A phenylalanine near the end of the target chain sits at the centre of this site, on a strand that pairs with the binder. The target is the cell shape-determining protein MreC from the Microgenomates group, possibly a single domain of it, and the binder is a 69-residue minibinder. Every complex described here is modelled, and every binding outcome is a prediction drawn from those models, not a measurement.

Target sequence: MKIDLGGSEGVEIGMNLVSENIYVGRVVLVNDRESLVQLPTDPNSRMPVVVKQPGSTGFQARGLLIGKFGGQLVLERVLQEEEIRQGDLVVTSGEEGYLPDLVIGQIKEVVKGTAEIYQQAAVSPLIDYSSLRFVFLVMP

Starting binder: SIFSVREYREEFEKYQKKLGPNFWLIIPPEDVTEELVEKLAELFEELAKRNASLEEIIREITKLIEENQ

Structure prediction before any mutation:
């Protein structure tokens, strides 16, 4: 996703774009007057996340959210003993320069292997990124 | 898609400076009208007067835009 704000406006790599409490993306390239934003569904997107039950103040699990072709999301590297369920929220952890507590999506399907250290989940994005009407670029 | 406020950039920058340098609002150029710019300008001034938090600013601007398709 391209935006018409760049280094001359104070844009920096790693800045977050949000819509209400929803994570939209982060700046990955900065030109003088335009920048490139990486969406969570980008195949090169890998971001630390937490899993929360709706309405909870704590989190139940941690993982790595991976973008896939076709606008899909996969939650990886969740420990088998951590409980994750269909409908749970996938939320930014605040690590690695991400703003904390921004919702990305919901767990659609959990995949557990009996001999694996980790489990995985399919994640549905909360919004359709192609239908965004506006976003906020959050400055430090 | 490209998000832009370039046509009205100077006007938005004026009002956003009153709110502080902690965000940019980015809207597709085809959705920006003179009526929307005027309503946003009034809202920005009101939010600045009451020292609104970033969370409140995002919420109020979102509400205005959704009501003024």
């Amino acid at each position: 996703m391209k935006i018409d704000l760049g280094g001359s406006e104070g844009v920096e790599i790693g800045m977050n774009l949000v819509s209400e409490n929803i994570y939209v993306g982060r700046v990955v390239l900065v030109n003088d007057r335009e920048s490139l934003v990486q969406l969570p569904t980008d195949p090169n997107s890998r971001m630390p996340v937490v899993v929360k039950q709706p309405g909870s103040t704590g989190f139940q699990a941690r993982g790595l959210l991976i973008g896939k072709f076709g606008g899909q999301l996969v939650l990886e590297r969740v420990l088998q003993e951590e409980e994750i369920r269909q409908g749970d929220l996938v939320v930014t952890s605040g690590e690695e320069g991400y703003l904390p507590d921004l919702v990305i999506g919901q767990i659609k399907e959990v995949v557990k292997g009996t001999a694996e250290i980790y489990q995985q989940a399919a994640v549905s994005p909360l919004i359709d990124y192609s239908s965004l009407r506006f976003v906020f670029l959050v400055m430090p | 898609s490209i998000f832009s406020v370039r046509e009205y950039r100077e006007e938005f920058e004026k009002y956003q400076k009153k709110l502080g340098p902690n965000f940019w609002l980015i809207i597709p150029p085809e959705d920006v009208t003179e009526e929307l710019v005027e309503k946003l300008a009034e809202l920005f001034e009101e939010l600045a007067k009451r020292n609104a938090s970033l969370e409140e600013i995002i919420r109020e601007i979102t509400k205005l835009i959704e009501e003024n398709q």

The binder's strand runs alongside target V135 to L137, with backbone hydrogen bonds from W24 and I26. Its third helix covers target F134 and the central F136, while its opening loop lies along target M1 to D4. Residues belong to the binder unless marked as the target's. Each variant is made from and compared with the reference, the best design so far.

F23V+I65W is predicted to weaken binding. In the reference, F23 on the strand rests against target F136, and I65 on the third helix against target F134. The variant has no reliable placement, so lost packing at one position cannot be told apart from crowding at the other.

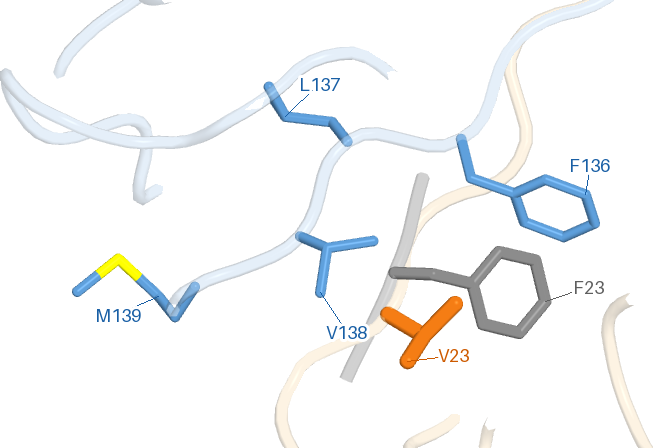
F23V beside target F136, L137, V138 and M139, with the old side chain gray, the new one orange and target residues blue. Only one of the repeated predictions is pictured each time, with dashes for its possible hydrogen bonds; some don't hold up in repeat predictions, and the text doesn't count them.

S1G leaves predicted binding about the same, and the reference stays. Serine and glycine both only graze target M1 and K2, which suggests that the serine side chain contributes little at the tip of the opening loop.

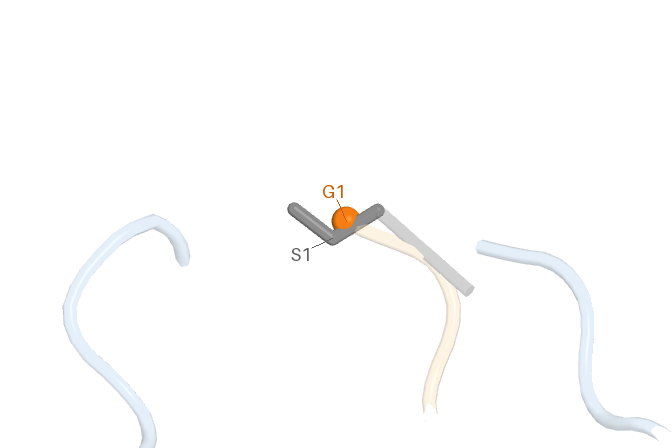
S1G, with no target residue near enough to be drawn.

W24M+T62L makes the design less likely to bind, by the model. W24 lies across target L5, E9 and L137, and T62 on the third helix meets target E20 and F134. The variant finds no dependable pose. Losing the broad indole ring and enlarging position 62 are both plausible causes.

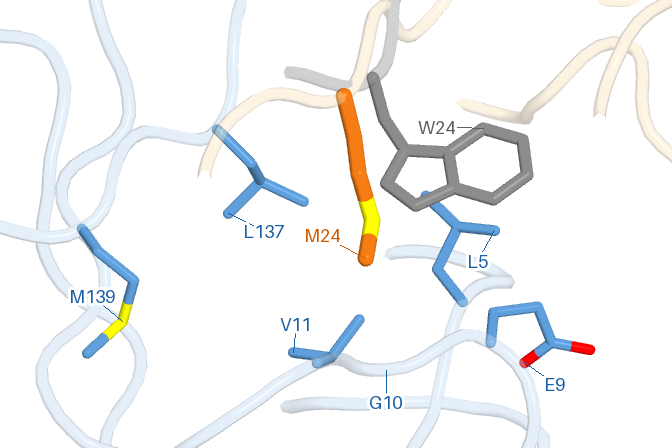
W24M among target L5, E9, L137 and their neighbours.

With L54F+I65L, predicted binding is essentially unchanged, and neither substitution is kept. Both third-helix positions retain their partners, F54 against target V138 and L65 against target F134. L65 also makes a backbone hydrogen bond to target R133, without evident net benefit.

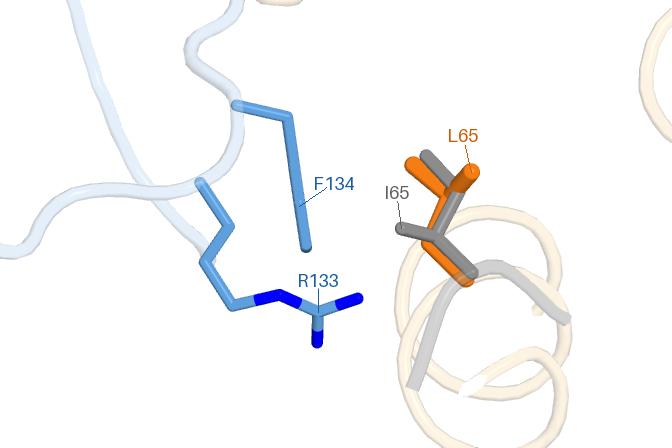
I65L next to target R133 and F134.

T62N is predicted to weaken binding. Threonine fits against target E20 and F134, whereas with asparagine the model cannot place the binder with confidence. The longer, more polar amide may be a poor match for a spot beside an aromatic ring.

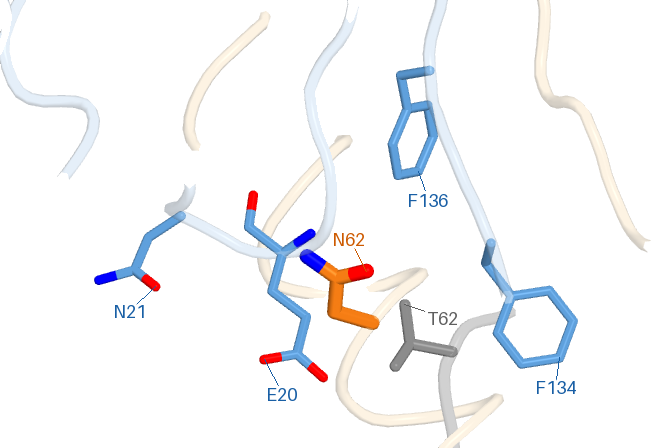
T62N with target E20, N21, F134 and F136.

I61V+T62S is more likely to bind, by the model, and becomes the reference. Each helix side chain loses a carbon but keeps its partners: target F136 for V61, target E20 and F134 for S62. In the opening loop, F3 now reaches target V135, and V5 gains contact with target L5 and a backbone hydrogen bond to target D4. A slimmer helix face may let the whole binder settle better, though neither substitution can be credited alone.

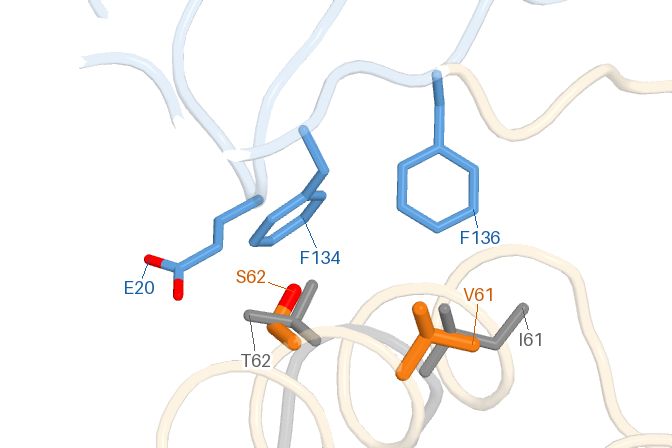
I61V and T62S facing target E20, F134 and F136.

N22I is predicted to weaken binding sharply. In the loop just before the strand, N22 pairs its backbone with target M139 and hydrogen-bonds to the backbone of target P140. Isoleucine only skims target L137 to M139, and the opening loop also loses backbone bonds from F3 and V5. The asparagine probably secures this end of the strand in a way that a branched, nonpolar residue cannot.

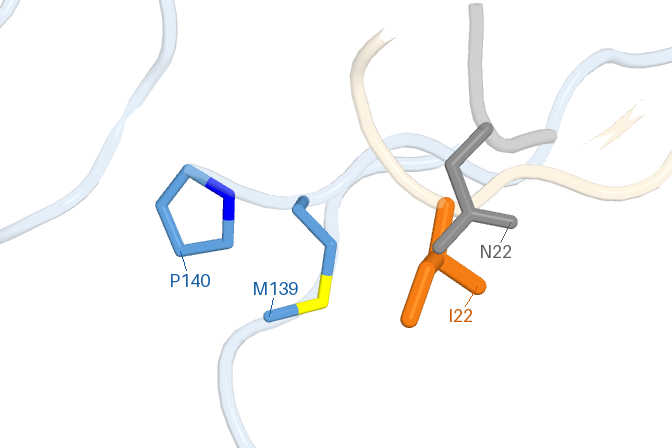
N22I near target M139 and P140.

F23L+L54F lowers the modelled likelihood of binding. L23 still meets target F136 and now also target V138, while position 54, which lay against that valine, loses steady contact. V5 lets go of target D4 and L5 as well. Since L54F was tolerated alongside I65L, the loss of the ring at 23 is the likelier cause, but the backgrounds differ.

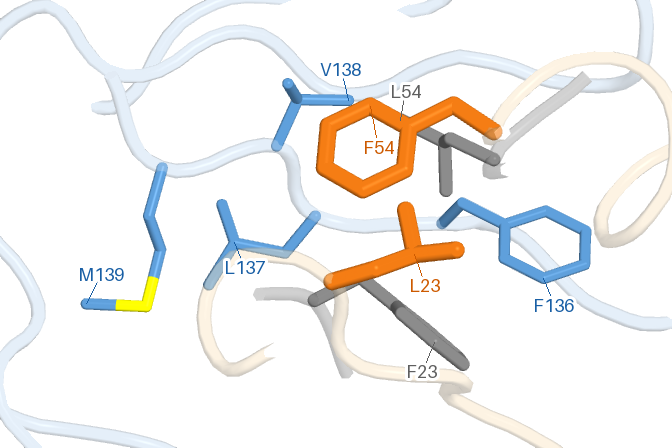
F23L and L54F beside target F136 to M139.

S1D+I27D leaves the design much less likely to bind, by the model. S1 and the strand residue I27 make only glancing contacts, the latter with target R133 and F134, and the variant has no trustworthy pose. The contacts do not explain so large a loss, although aspartate generally suits strands poorly and may disturb the fold at 27.

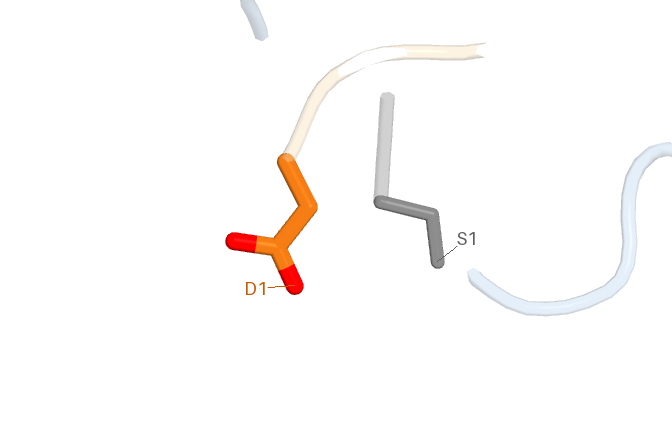
S1D, with no target residue within drawing range.

For R9N, the prediction is weaker binding. R9 reaches from the first helix to form a salt bridge with target E9, though it also lies near the like-charged target R33. The short, neutral asparagine loses the bridge and merely brushes target L5. The attraction apparently outweighs the repulsion.

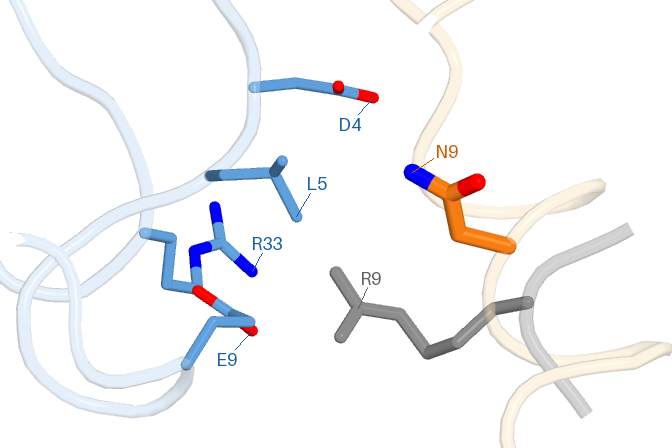
R9N with target D4, L5, E9 and R33.

L25Q+I57V is predicted to weaken binding greatly. L25, in the middle of the strand, nestles against target F134 and F136, whereas I57 on the third helix hardly reaches target F136. No convincing complex emerges. A polar amide placed against these rings is the more obvious suspect.

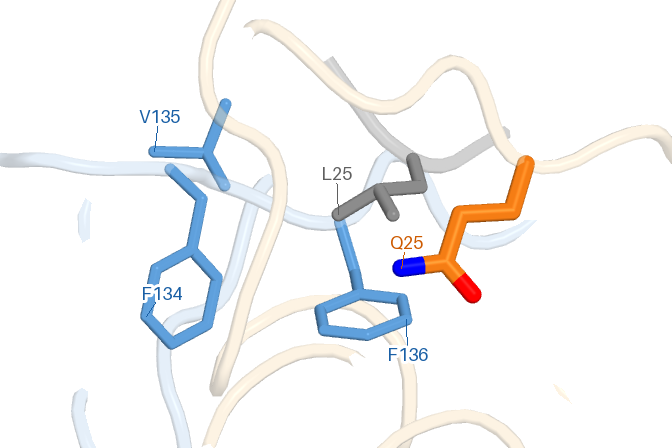
L25Q by target F134, V135 and F136, with the variant laid onto the earlier design's pose.

I2P+L25Q is far less likely to bind, by the model. In the reference, I2 leans on target K2, and the variant again has no reliable placement. Proline may distort the opening loop, but a second large loss involving L25Q strengthens the inference that position 25 needs a hydrophobic side chain.

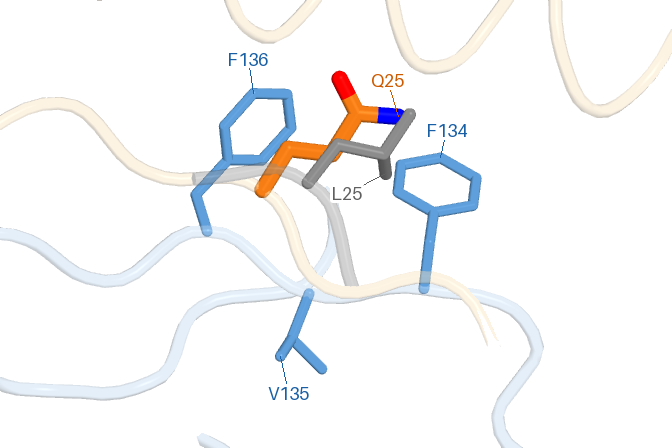
L25Q alongside target F134, V135 and F136.

Q16R is predicted to strengthen binding and is carried into the reference. Glutamine at this first-helix position has no consistent contact with the target, and arginine only just reaches target M139. So faint a contact does not account for the gain.

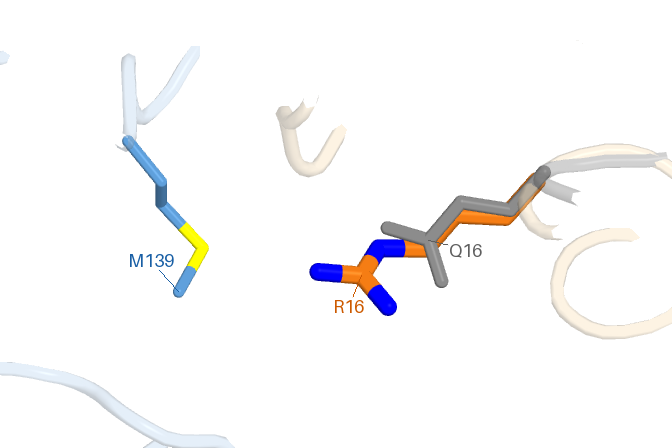
Q16R and target M139.

S1R+I65L raises the modelled likelihood of binding, and both substitutions are kept. Where serine only grazed target K2, R1 hydrogen-bonds to the backbone of target L132, and L65 takes over the contact with target F134. I2 gains contact with target K2, while P28 leaves target R133. The arginine's reach is a plausible reason, given that the earlier pair containing I65L made no difference, but S1R is not tested alone.

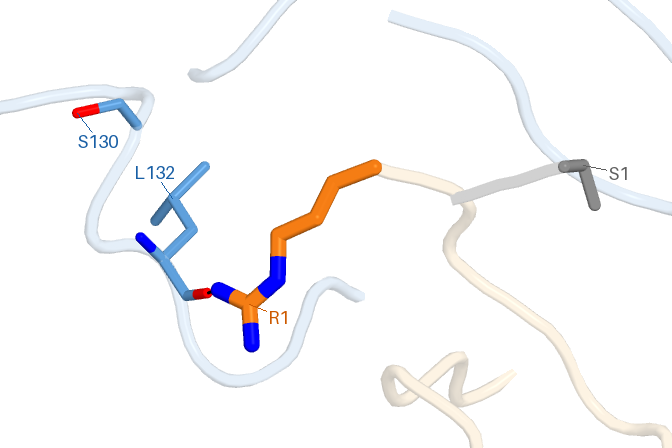
S1R near target S130 and L132, with the old binder laid onto the new pose.

W24A is predicted to weaken binding. Alanine keeps the backbone pairing and contact with target L137 but cannot span to target L5 and E9. F3 loses its backbone bonds to target K2 and D4, and new salt bridges from R6 to target D4 and E9 do not make up the difference. The large ring seems to help seat the opening loop as well as the strand.

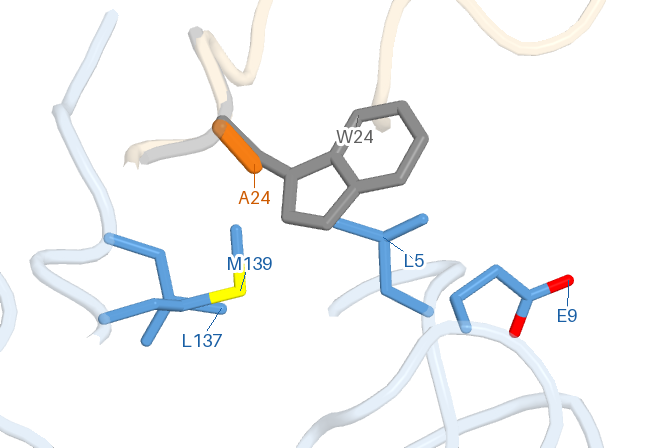
W24A with target L5, E9, L137 and M139.

W24A+K63R is much less likely to bind, by the model. A24 again holds only target L137, while R1 loses its bond to target L132 and F3 its hold on target K2 and V135. Neither lysine nor arginine at 63, on the third helix, steadily touches the target, so direct contacts do not show what K63R contributes.

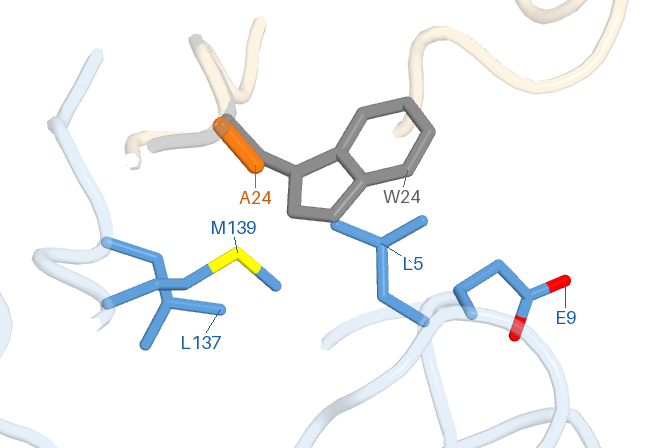
W24A amid target L5, E9, L137 and M139.

V5K+W24A brings a large predicted weakening of binding. Lysine gives up the contact with target L5 and the backbone bond to target D4 that valine made. The binder shifts, so that A24 pairs with target V135 instead of target L137 and sits against target I3 and L5. Removing both hydrophobic side chains from around target L5 may let the strand slip out of register.

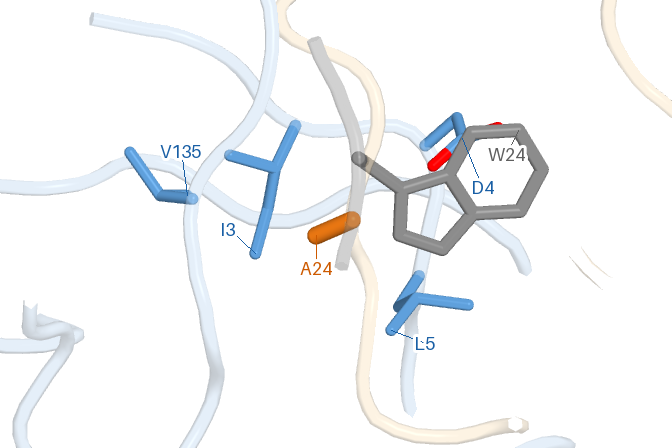
W24A with target I3, D4, L5 and V135, the old binder laid onto the new pose.

Y15L+W24A makes binding far less likely, by the model. A24 retains just target L137, and R1 and F3 lose their hydrogen bonds to the target. Position 15 has no stable target contact before or after, so any effect of the leucine is presumably indirect, perhaps through the packing of the first helix.

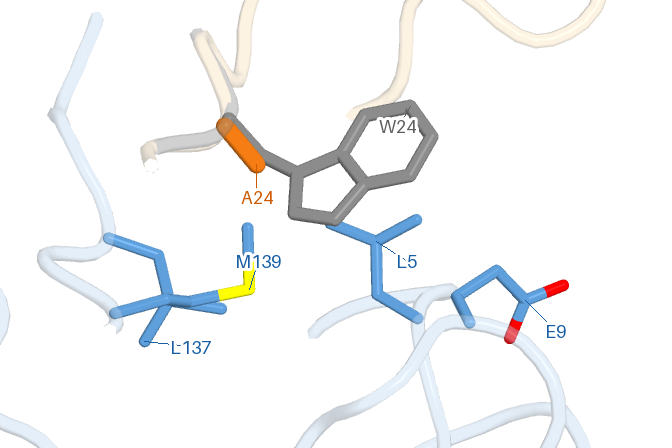
W24A beside target L5, E9, L137 and M139.

The best design overall carries S1R+Q16R+I61V+T62S+I65L. By the model it is far more likely to bind than the starting binder, and its interface is predicted with confidence.

Final binder: RIFSVREYREEFEKYRKKLGPNFWLIIPPEDVTEELVEKLAELFEELAKRNASLEEIIREVSKLLEENQ

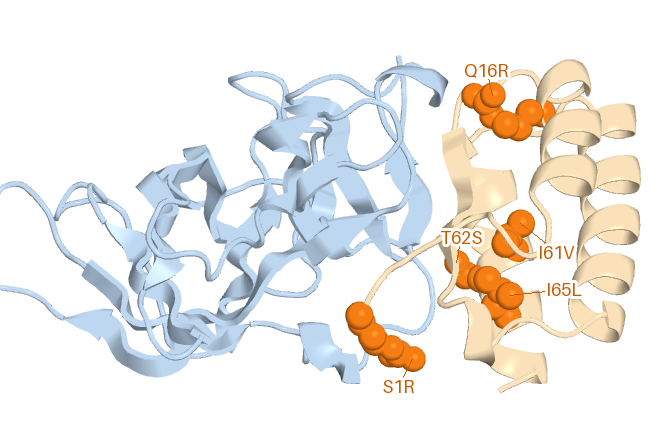
The whole final complex, with the target pale blue, the binder pale orange and the side chains that differ from the start as orange spheres.

Against this target, the predictions favor a strand that pairs with target V135 to M139 and covers the hydrophobic surface on both sides. That means asparagine at 22 for its hydrogen bonding, tryptophan at 24 over target L5 and L137, and probably an aromatic ring at 23 and leucine at 25 against target F136. I26 and F3 also combine backbone pairing with hydrophobic contact, though neither is varied. On the third helix, the favored face has valine at 61 together with serine at 62, and an aliphatic residue at 65 against target F134. Around the rim, arginine is favored at 9 for its salt bridge with target E9, at 16 for unclear reasons, and probably at 1.

The changes to avoid, by the same predictions, are shrinking W24, putting isoleucine at 22, removing the charge at 9 and going larger than threonine at 62. Polar or charged residues at 5, 25 and 27 also look unfavorable, although each appears only alongside another substitution.